Engineer: This site on an Immunity protein 63 domain-containing protein from Alphaproteobacteria puts aromatic rings beside polar groups and charges of both signs. How does a minibinder cover the rings while satisfying their neighbours?

The target sequence is: MNIPNEILTTYRRLSEKMNGQPSDFPLGTAPDNFGGRHLEVSEDGKMALVATDRGVETKRLETYSVDELMYWIFKSYANSKAFYRKNAQYDYVKSQEMALEEIGKVSVEWRERLRQEQSNDQS

The starting binder, 91 residues long, is: MSYKEKIKEVKELEENVEKFSKDELIEKIRDLISDDDDEFAFDAARFIIREMEAGGEEPNEEEYEELRNFLRFLEQAFKHEEKKEEEEEEQ

This is the structural model for those sequences.
Amino acid sequence: MNIPNEILTTYRRLSEKMNGQPSDFPLGTAPDNFGGRHLEVSEDGKMALVATDRGVETKRLETYSVDELMYWIFKSYANSKAFYRKNAQYDYVKSQEMALEEIGKVSVEWRERLRQEQSNDQS
Amino acid sequence: MSYKEKIKEVKELEENVEKFSKDELIEKIRDLISDDDDEFAFDAARFIIREMEAGGEEPNEEEYEELRNFLRFLEQAFKHEEKKEEEEEEQ
Repeated sequence: MNIPNEILTTYRRLSEKMNGQPSDFPLGTAPDNFGGRHLEVSEDGKMALVATDRGVETKRLETYSVDELMYWIFKSYANSKAFYRKNAQYDYVKSQEMALEEIGKVSVEWRERLRQEQSNDQS
Repeated sequence: MSYKEKIKEVKELEENVEKFSKDELIEKIRDLISDDDDEFAFDAARFIIREMEAGGEEPNEEEYEELRNFLRFLEQAFKHEEKKEEEEEEQ
């Protein structure tokens, strides 16, 4: 399976904003164990983030937008970085605030979107 | 499993983390949290499991302490979810 170059290059550019250096695209194209997500790209350009657990599909997020795909990937990445930060205190509220800080390095719009998702505020 | 039951299970696991093998700990965490619960807590669990899988066969003391910290974090997340459910039921 080939991941479109647009996805790979976009990820590298955005990862540099978050980490200070570009990183390789983190997802494979085959199911991963425990809640791992993989990427499926159809011939018509639809992209899916697919989560599986113990061989069963548990979640599927689909889009035609590389920007939307990147939001989902970087939200997950920001959450993980915020939790694992050396100075993180494993405090749920503080870790959520740190995730907003991390994703905000990439996009102010994404920071606001994540903030609303964390509070369950809906317009 | 209700969030009250998840909170009890996570507290017991934290108190007894050294009694289980690495594989047993991973399976217990997988049973406690799913993508449908709290997305942030699930992302954190996924990260911890990958770190445990990348490490050696047995956790060292530093890894046990980090796992206990994660379980305390998970308890906070479940308490947050429990409170949300109670507020919704009061409507």

Analyst: Structures and binding effects here are all computed predictions, not measurements. The binder's helices 3 and 4 lie against the target's F83, Y84 and Y92, while helix 2 faces its F34, D53 and R54. Each variant is compared with the working design, the best one so far.

Engineer: What does E66D do in the binder's helix 4?

Analyst: Predicted affinity holds level. Glutamate packs against the target's Y84 and hydrogen-bonds to its Y90, whereas the shorter aspartate makes no lasting contact. Those interactions seem dispensable, and the starting binder remains the working design.

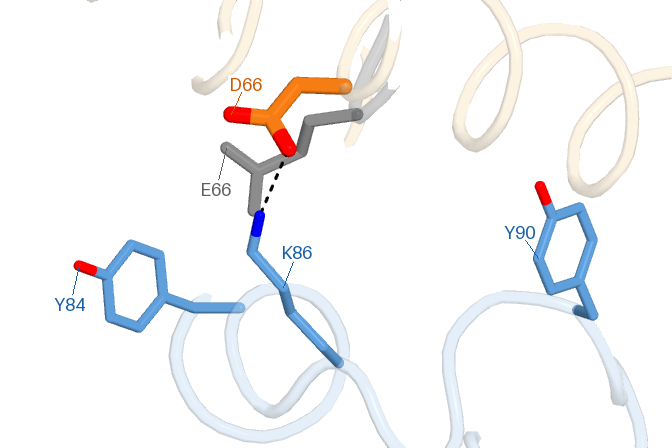
E66D is shown near the target's Y84 and Y90, with the old side chain gray, the new one orange and target residues blue. Each close-up shows one of several predicted models, with close polar atoms joined by dashes; some don't hold up in repeat predictions, and the text doesn't count them.

Engineer: And R46K, in helix 3?

Analyst: Predicted affinity is about the same. Lysine gives up arginine's packing on the target's G35 and hydrogen bond to its S76, and still holds a positive charge near the target's R37. Arginine stays.

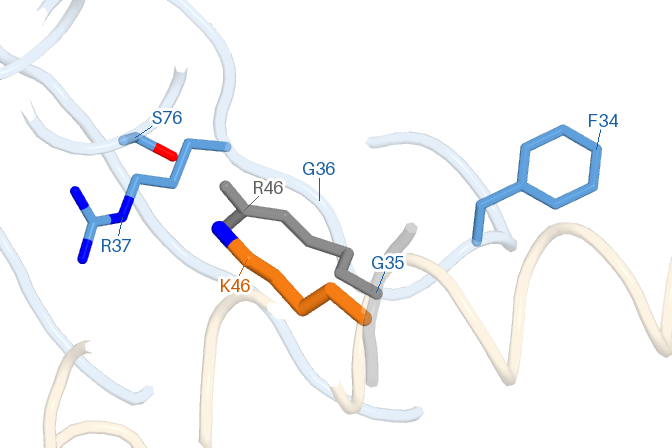
R46K is shown with the target's G35, R37 and S76.

Engineer: F42Y adds a hydroxyl on the same helix. What follows?

Analyst: Predicted affinity hardly moves. Phenylalanine has no regular partner, while tyrosine rests on the target's G35 and hydrogen-bonds to its backbone. The binder's R30 loses a salt bridge to the target's D53, which may offset that gain. The edit is set aside.

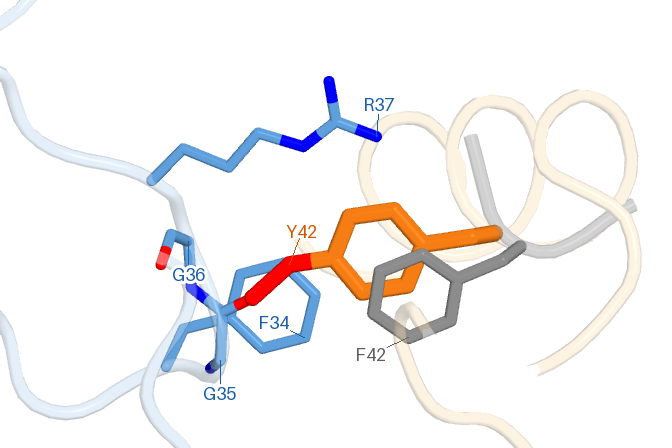
F42Y is shown beside the target's F34, G35 and G36.

Engineer: What about H80R in helix 4?

Analyst: Predicted affinity is essentially unchanged. Both side chains lie against the target's Y92, so that ring apparently accepts either neighbour. Histidine stays.

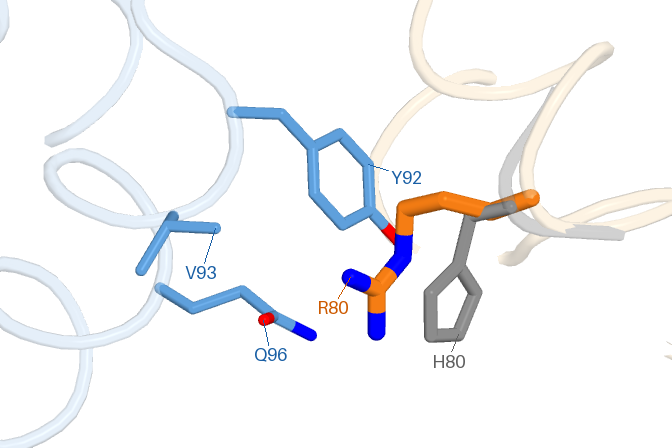
H80R is shown with the target's Y92, V93 and Q96.

Engineer: How does F40N fare, at the start of helix 3?

Analyst: It leaves predicted affinity about level. Phenylalanine touches the target's N79, F83, Y92, S95 and Q96. Asparagine reaches only N79, though it adds a hydrogen bond there. The large ring may contribute less than its spread suggests, but the working design is unchanged.

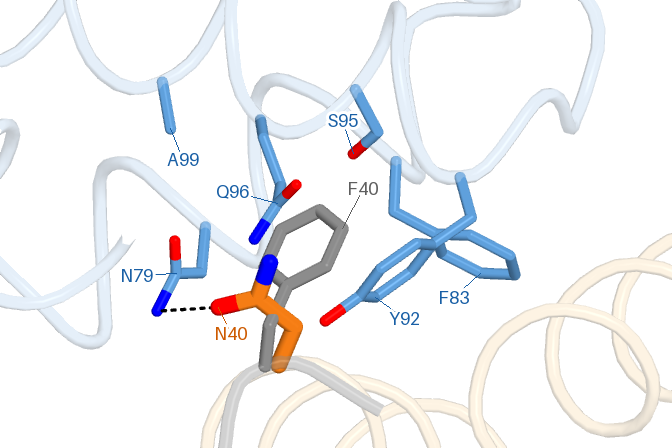
F40N is shown among the target's N79, F83, Y92, S95 and Q96.

Engineer: What happens with A44S in helix 3 and K84S in helix 4 together?

Analyst: Predicted affinity is similar. Serine 44 sits against the target's F83 just as alanine does. Lysine 84 only grazes the target's N120, and its replacement only grazes the target's D121 and Q122. Little changes at the interface, and neither edit is kept.

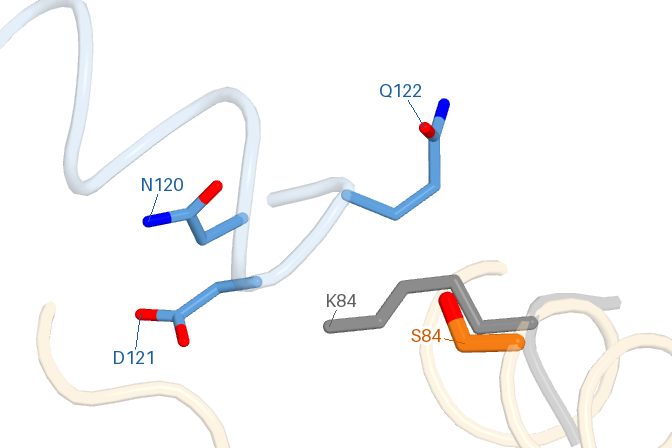
K84S is shown near the target's N120, D121 and Q122.

Engineer: And N69V, in helix 4?

Analyst: There is no clear shift in predicted affinity. Nonpolar valine takes over asparagine's packing on the target's Y90. The binder's R72 gains contact with that ring while its E66 and F73 lose theirs, perhaps an even trade. Asparagine remains.

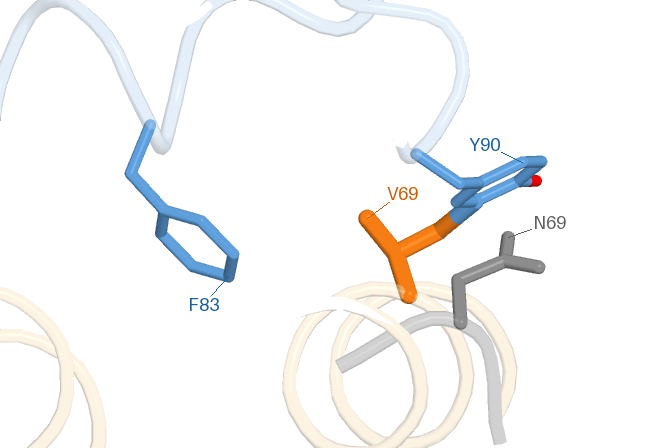
N69V is shown with the target's F83 and Y90.

Engineer: What does F47V do, midway along helix 3?

Analyst: Predicted affinity rises. Valine touches the target's S80 and Y84, as phenylalanine does, with much less bulk. Elsewhere, the binder's R30 gains a hydrogen bond to the backbone of the target's N33, and the binder's R46 moves onto the target's G36, clear of its like-charged R37. A smaller side chain may let the helix seat better. F47V enters the working design.

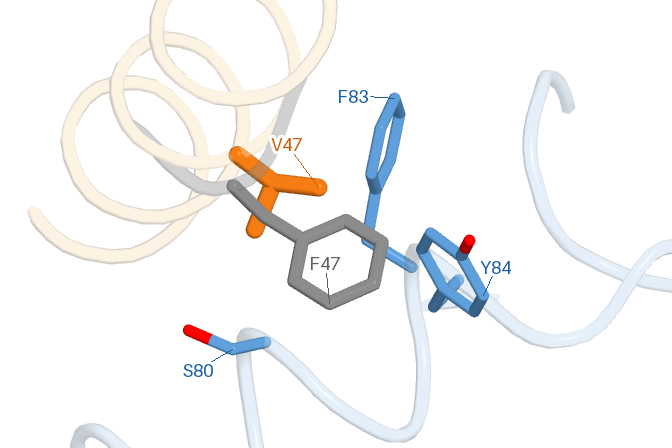
F47V is shown against the target's S80, F83 and Y84.

Engineer: What about D37L, in the loop before helix 3?

Analyst: Predicted affinity stays where it is. Neither side chain engages the target consistently. The binder's nearby D35 loses its links to the target's R37 and K59 at no apparent cost. The edit is dropped.

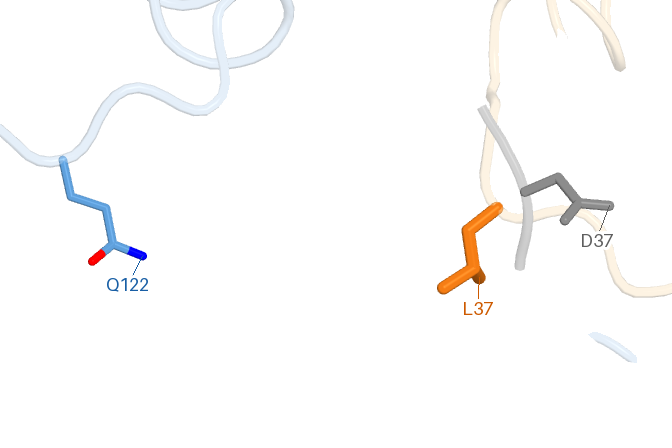
D37L is shown with the target's Q122.

Engineer: E27A removes a charge from helix 2. What is the effect?

Analyst: Predicted affinity is little changed. Glutamate forms a salt bridge with the target's R54, and alanine has no partner. That bridge seems expendable, possibly because the binder's D31 can also pair with R54. Glutamate stays.

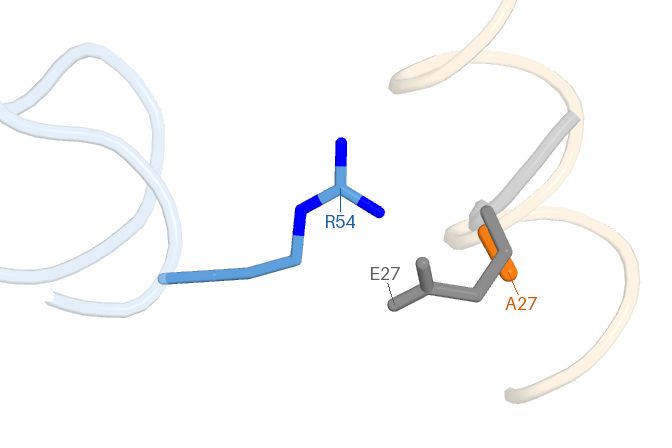
E27A is shown facing the target's R54.

Engineer: And K84A, near the end of helix 4?

Analyst: Predicted affinity is comparable. In the working design, lysine now makes a salt bridge and a backbone hydrogen bond with the target's D121, which alanine merely brushes. As with the earlier serine, this edge seems to matter little. The edit is not adopted.

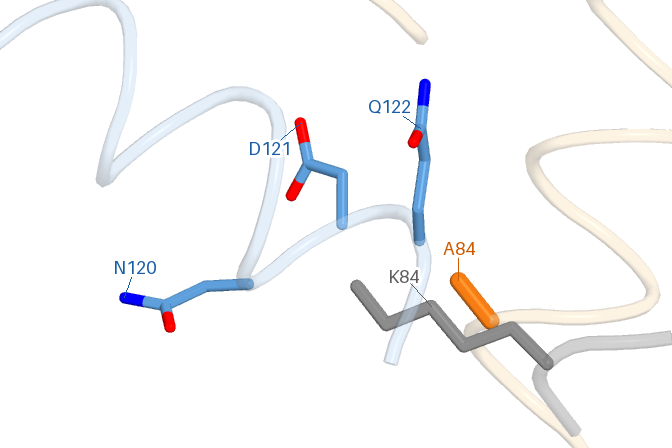
K84A is shown beside the target's N120, D121 and Q122.

Engineer: How does a ring do at position 66, with E66Y?

Analyst: Predicted affinity remains level. Glutamate by now scarcely reaches the target's Y90. Tyrosine packs on the target's R85 and Y90 and hydrogen-bonds to its F83 backbone, but the binder's D35 and E51 lose polar contacts. Neither shortening nor enlarging this residue pays, so glutamate remains.

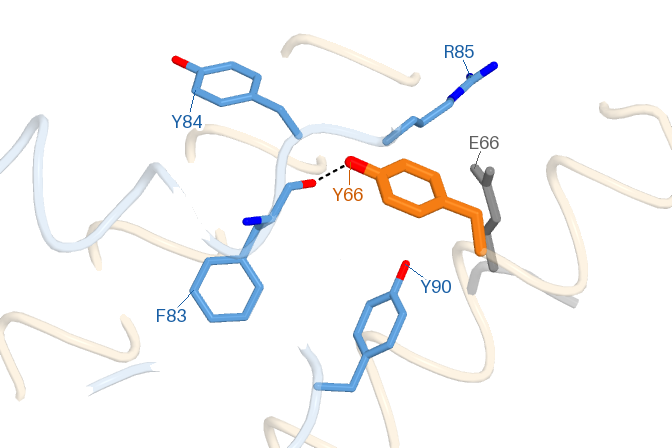
E66Y is shown with the target's F83, R85 and Y90.

Engineer: What comes of S34R, in the loop after helix 2?

Analyst: Predicted affinity is higher. Serine has no steady partner, whereas arginine reaches the target's D53 to form a salt bridge and packs on its T58. The binder's D43 also picks up a bridge to the target's R37. These gains plausibly outweigh the nearby positive charge of the target's R54 and some lost contacts at the binder's R30 and D35. S34R is carried forward.

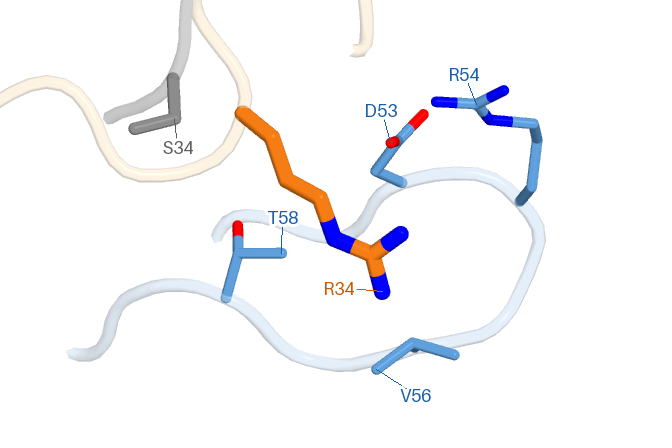
S34R is shown with the target's D53, R54 and T58.

Engineer: And F73H, in helix 4?

Analyst: Predicted affinity falls. Phenylalanine spans the target's F83, Y90, D91 and Y92, but the smaller, more polar histidine keeps only F83 and Y90. The binder's V47 and I48 also come away from F83, suggesting that the nonpolar ring supports a whole packing cluster. Phenylalanine stays.

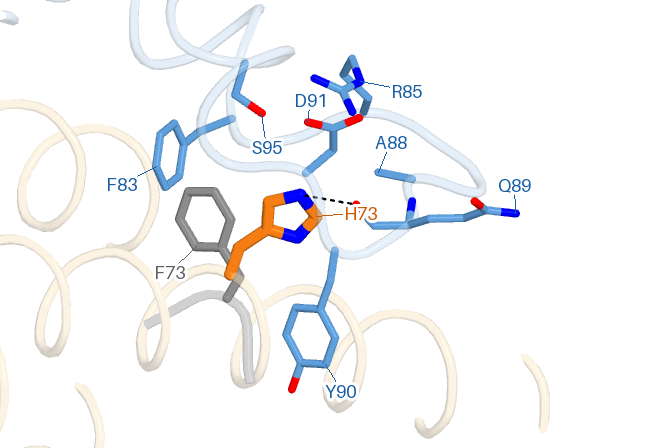
F73H is shown among the target's F83, Y90 and D91.

Engineer: What does E39Y do at the start of helix 3?

Analyst: Predicted affinity shows no real change. A salt bridge to the target's K59 gives way to packing against its K59 and L61. The two arrangements appear to be worth about the same, and glutamate is retained.

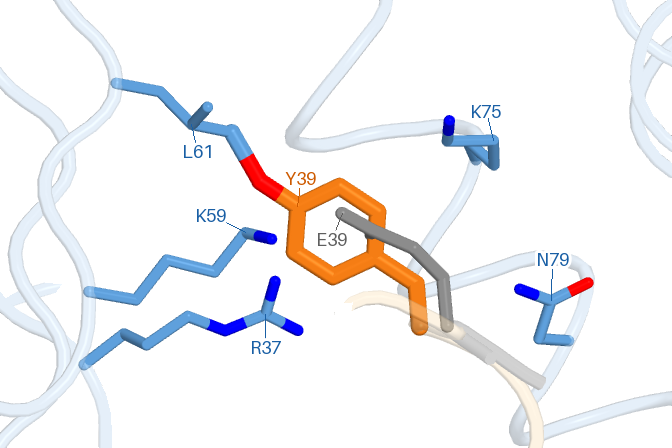
E39Y is shown near the target's K59 and L61.

Engineer: What about E27D in helix 2 combined with N69G in helix 4?

Analyst: With this pair, predicted affinity rises. Glutamate 27 now only skims the target's R54, while aspartate forms a salt bridge with it. Glycine gives up most of asparagine's contact with the target's Y90. The binder's I49 also gains packing on the target's F34. Neither edit appears alone, and losing the R54 bridge earlier makes little difference, so the credit cannot be assigned. Both join the working design.

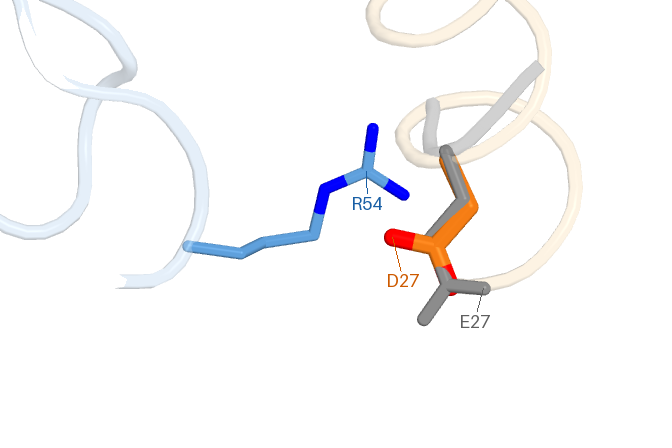
E27D is shown opposite the target's R54.

Engineer: And E51P in helix 3 with A77N in helix 4?

Analyst: Predicted affinity is far lower. Proline loses glutamate's packing on the target's Y84 and, lacking a backbone NH, may distort the helix. Asparagine keeps alanine's contact with the target's Y92 and adds a hydrogen bond, but the binder's D38 stops packing on that ring. Either edit could be responsible, and both are discarded.

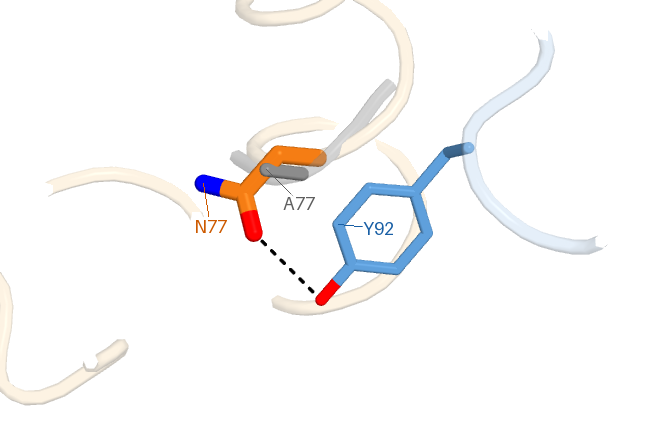
A77N is shown beside the target's Y92.

Engineer: How does R50Y fare, in helix 3?

Analyst: Predicted affinity falls. Arginine lies against the target's F34, which tyrosine hardly reaches. A long, flexible side chain probably meets that loop more easily than a rigid ring does. Arginine stays.

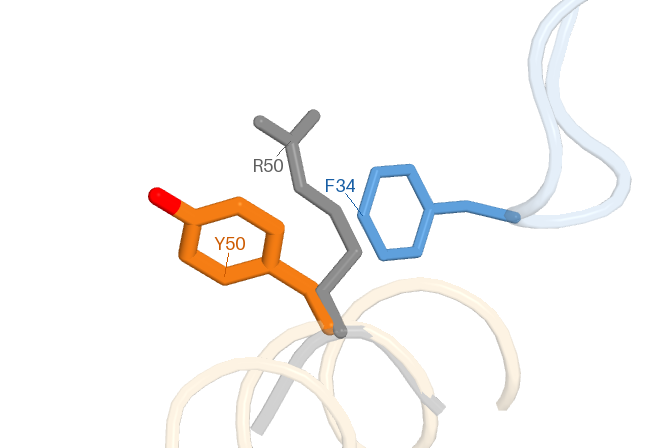
R50Y is shown with the target's F34.

Engineer: What happens at position 40 with F40L?

Analyst: Predicted affinity is higher. Leucine keeps phenylalanine's packing on the target's N79, Y92, S95 and Q96, losing only its A99. The binder's F73 extends to the target's D91 and S95, and its H80 hydrogen-bonds to Y92. Leucine may make room for these neighbours while preserving the nonpolar coverage that asparagine lacks, though that comparison comes from an earlier working design. F40L is kept.

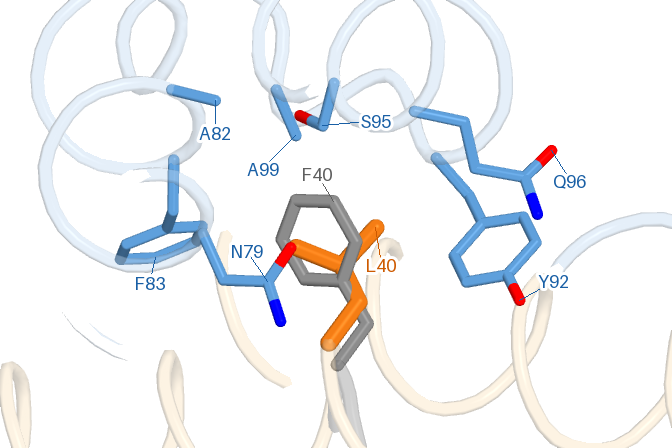
F40L is shown among the target's N79, Y92, S95, Q96 and A99.

Engineer: Which design comes out best overall?

Analyst: The one carrying E27D, S34R, F40L, F47V and N69G. Its predicted affinity is far higher than the starting binder's, and its interface is modelled with confidence.

Its sequence is: MSYKEKIKEVKELEENVEKFSKDELIDKIRDLIRDDDDELAFDAARVIIREMEAGGEEPNEEEYEELRGFLRFLEQAFKHEEKKEEEEEEQ

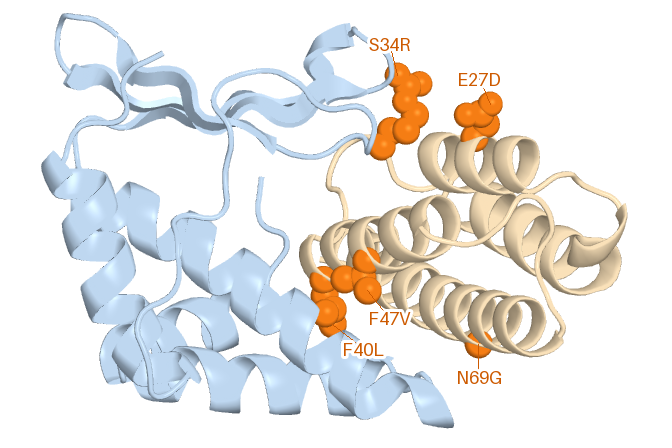
The final complex is shown with the target pale blue, the binder pale orange and side chains that differ from the start as orange spheres.

Engineer: So what does this target want from a binder?

Analyst: The predictions favor close nonpolar packing around the target's F83, Y84 and Y92. On the binder, that means phenylalanine at 73 and compact aliphatic side chains, leucine at 40 and valine at 47, backed by A44, I48, F70 and A77. The binder's D43 hydrogen-bonds to the target's S76 and N79, and its D38, Q76 and H80 do so to the target's Y92.

Toward the target's strands, the predictions favor arginine at binder position 34 to meet the target's D53, with the binder's acidic D27 and D31 facing the target's R54. Binder positions 37, 66 and 84 look tolerant, and an extra contact is no guarantee of higher predicted affinity. The predictions argue against histidine at 73, tyrosine at 50, and proline at 51 combined with asparagine at 77.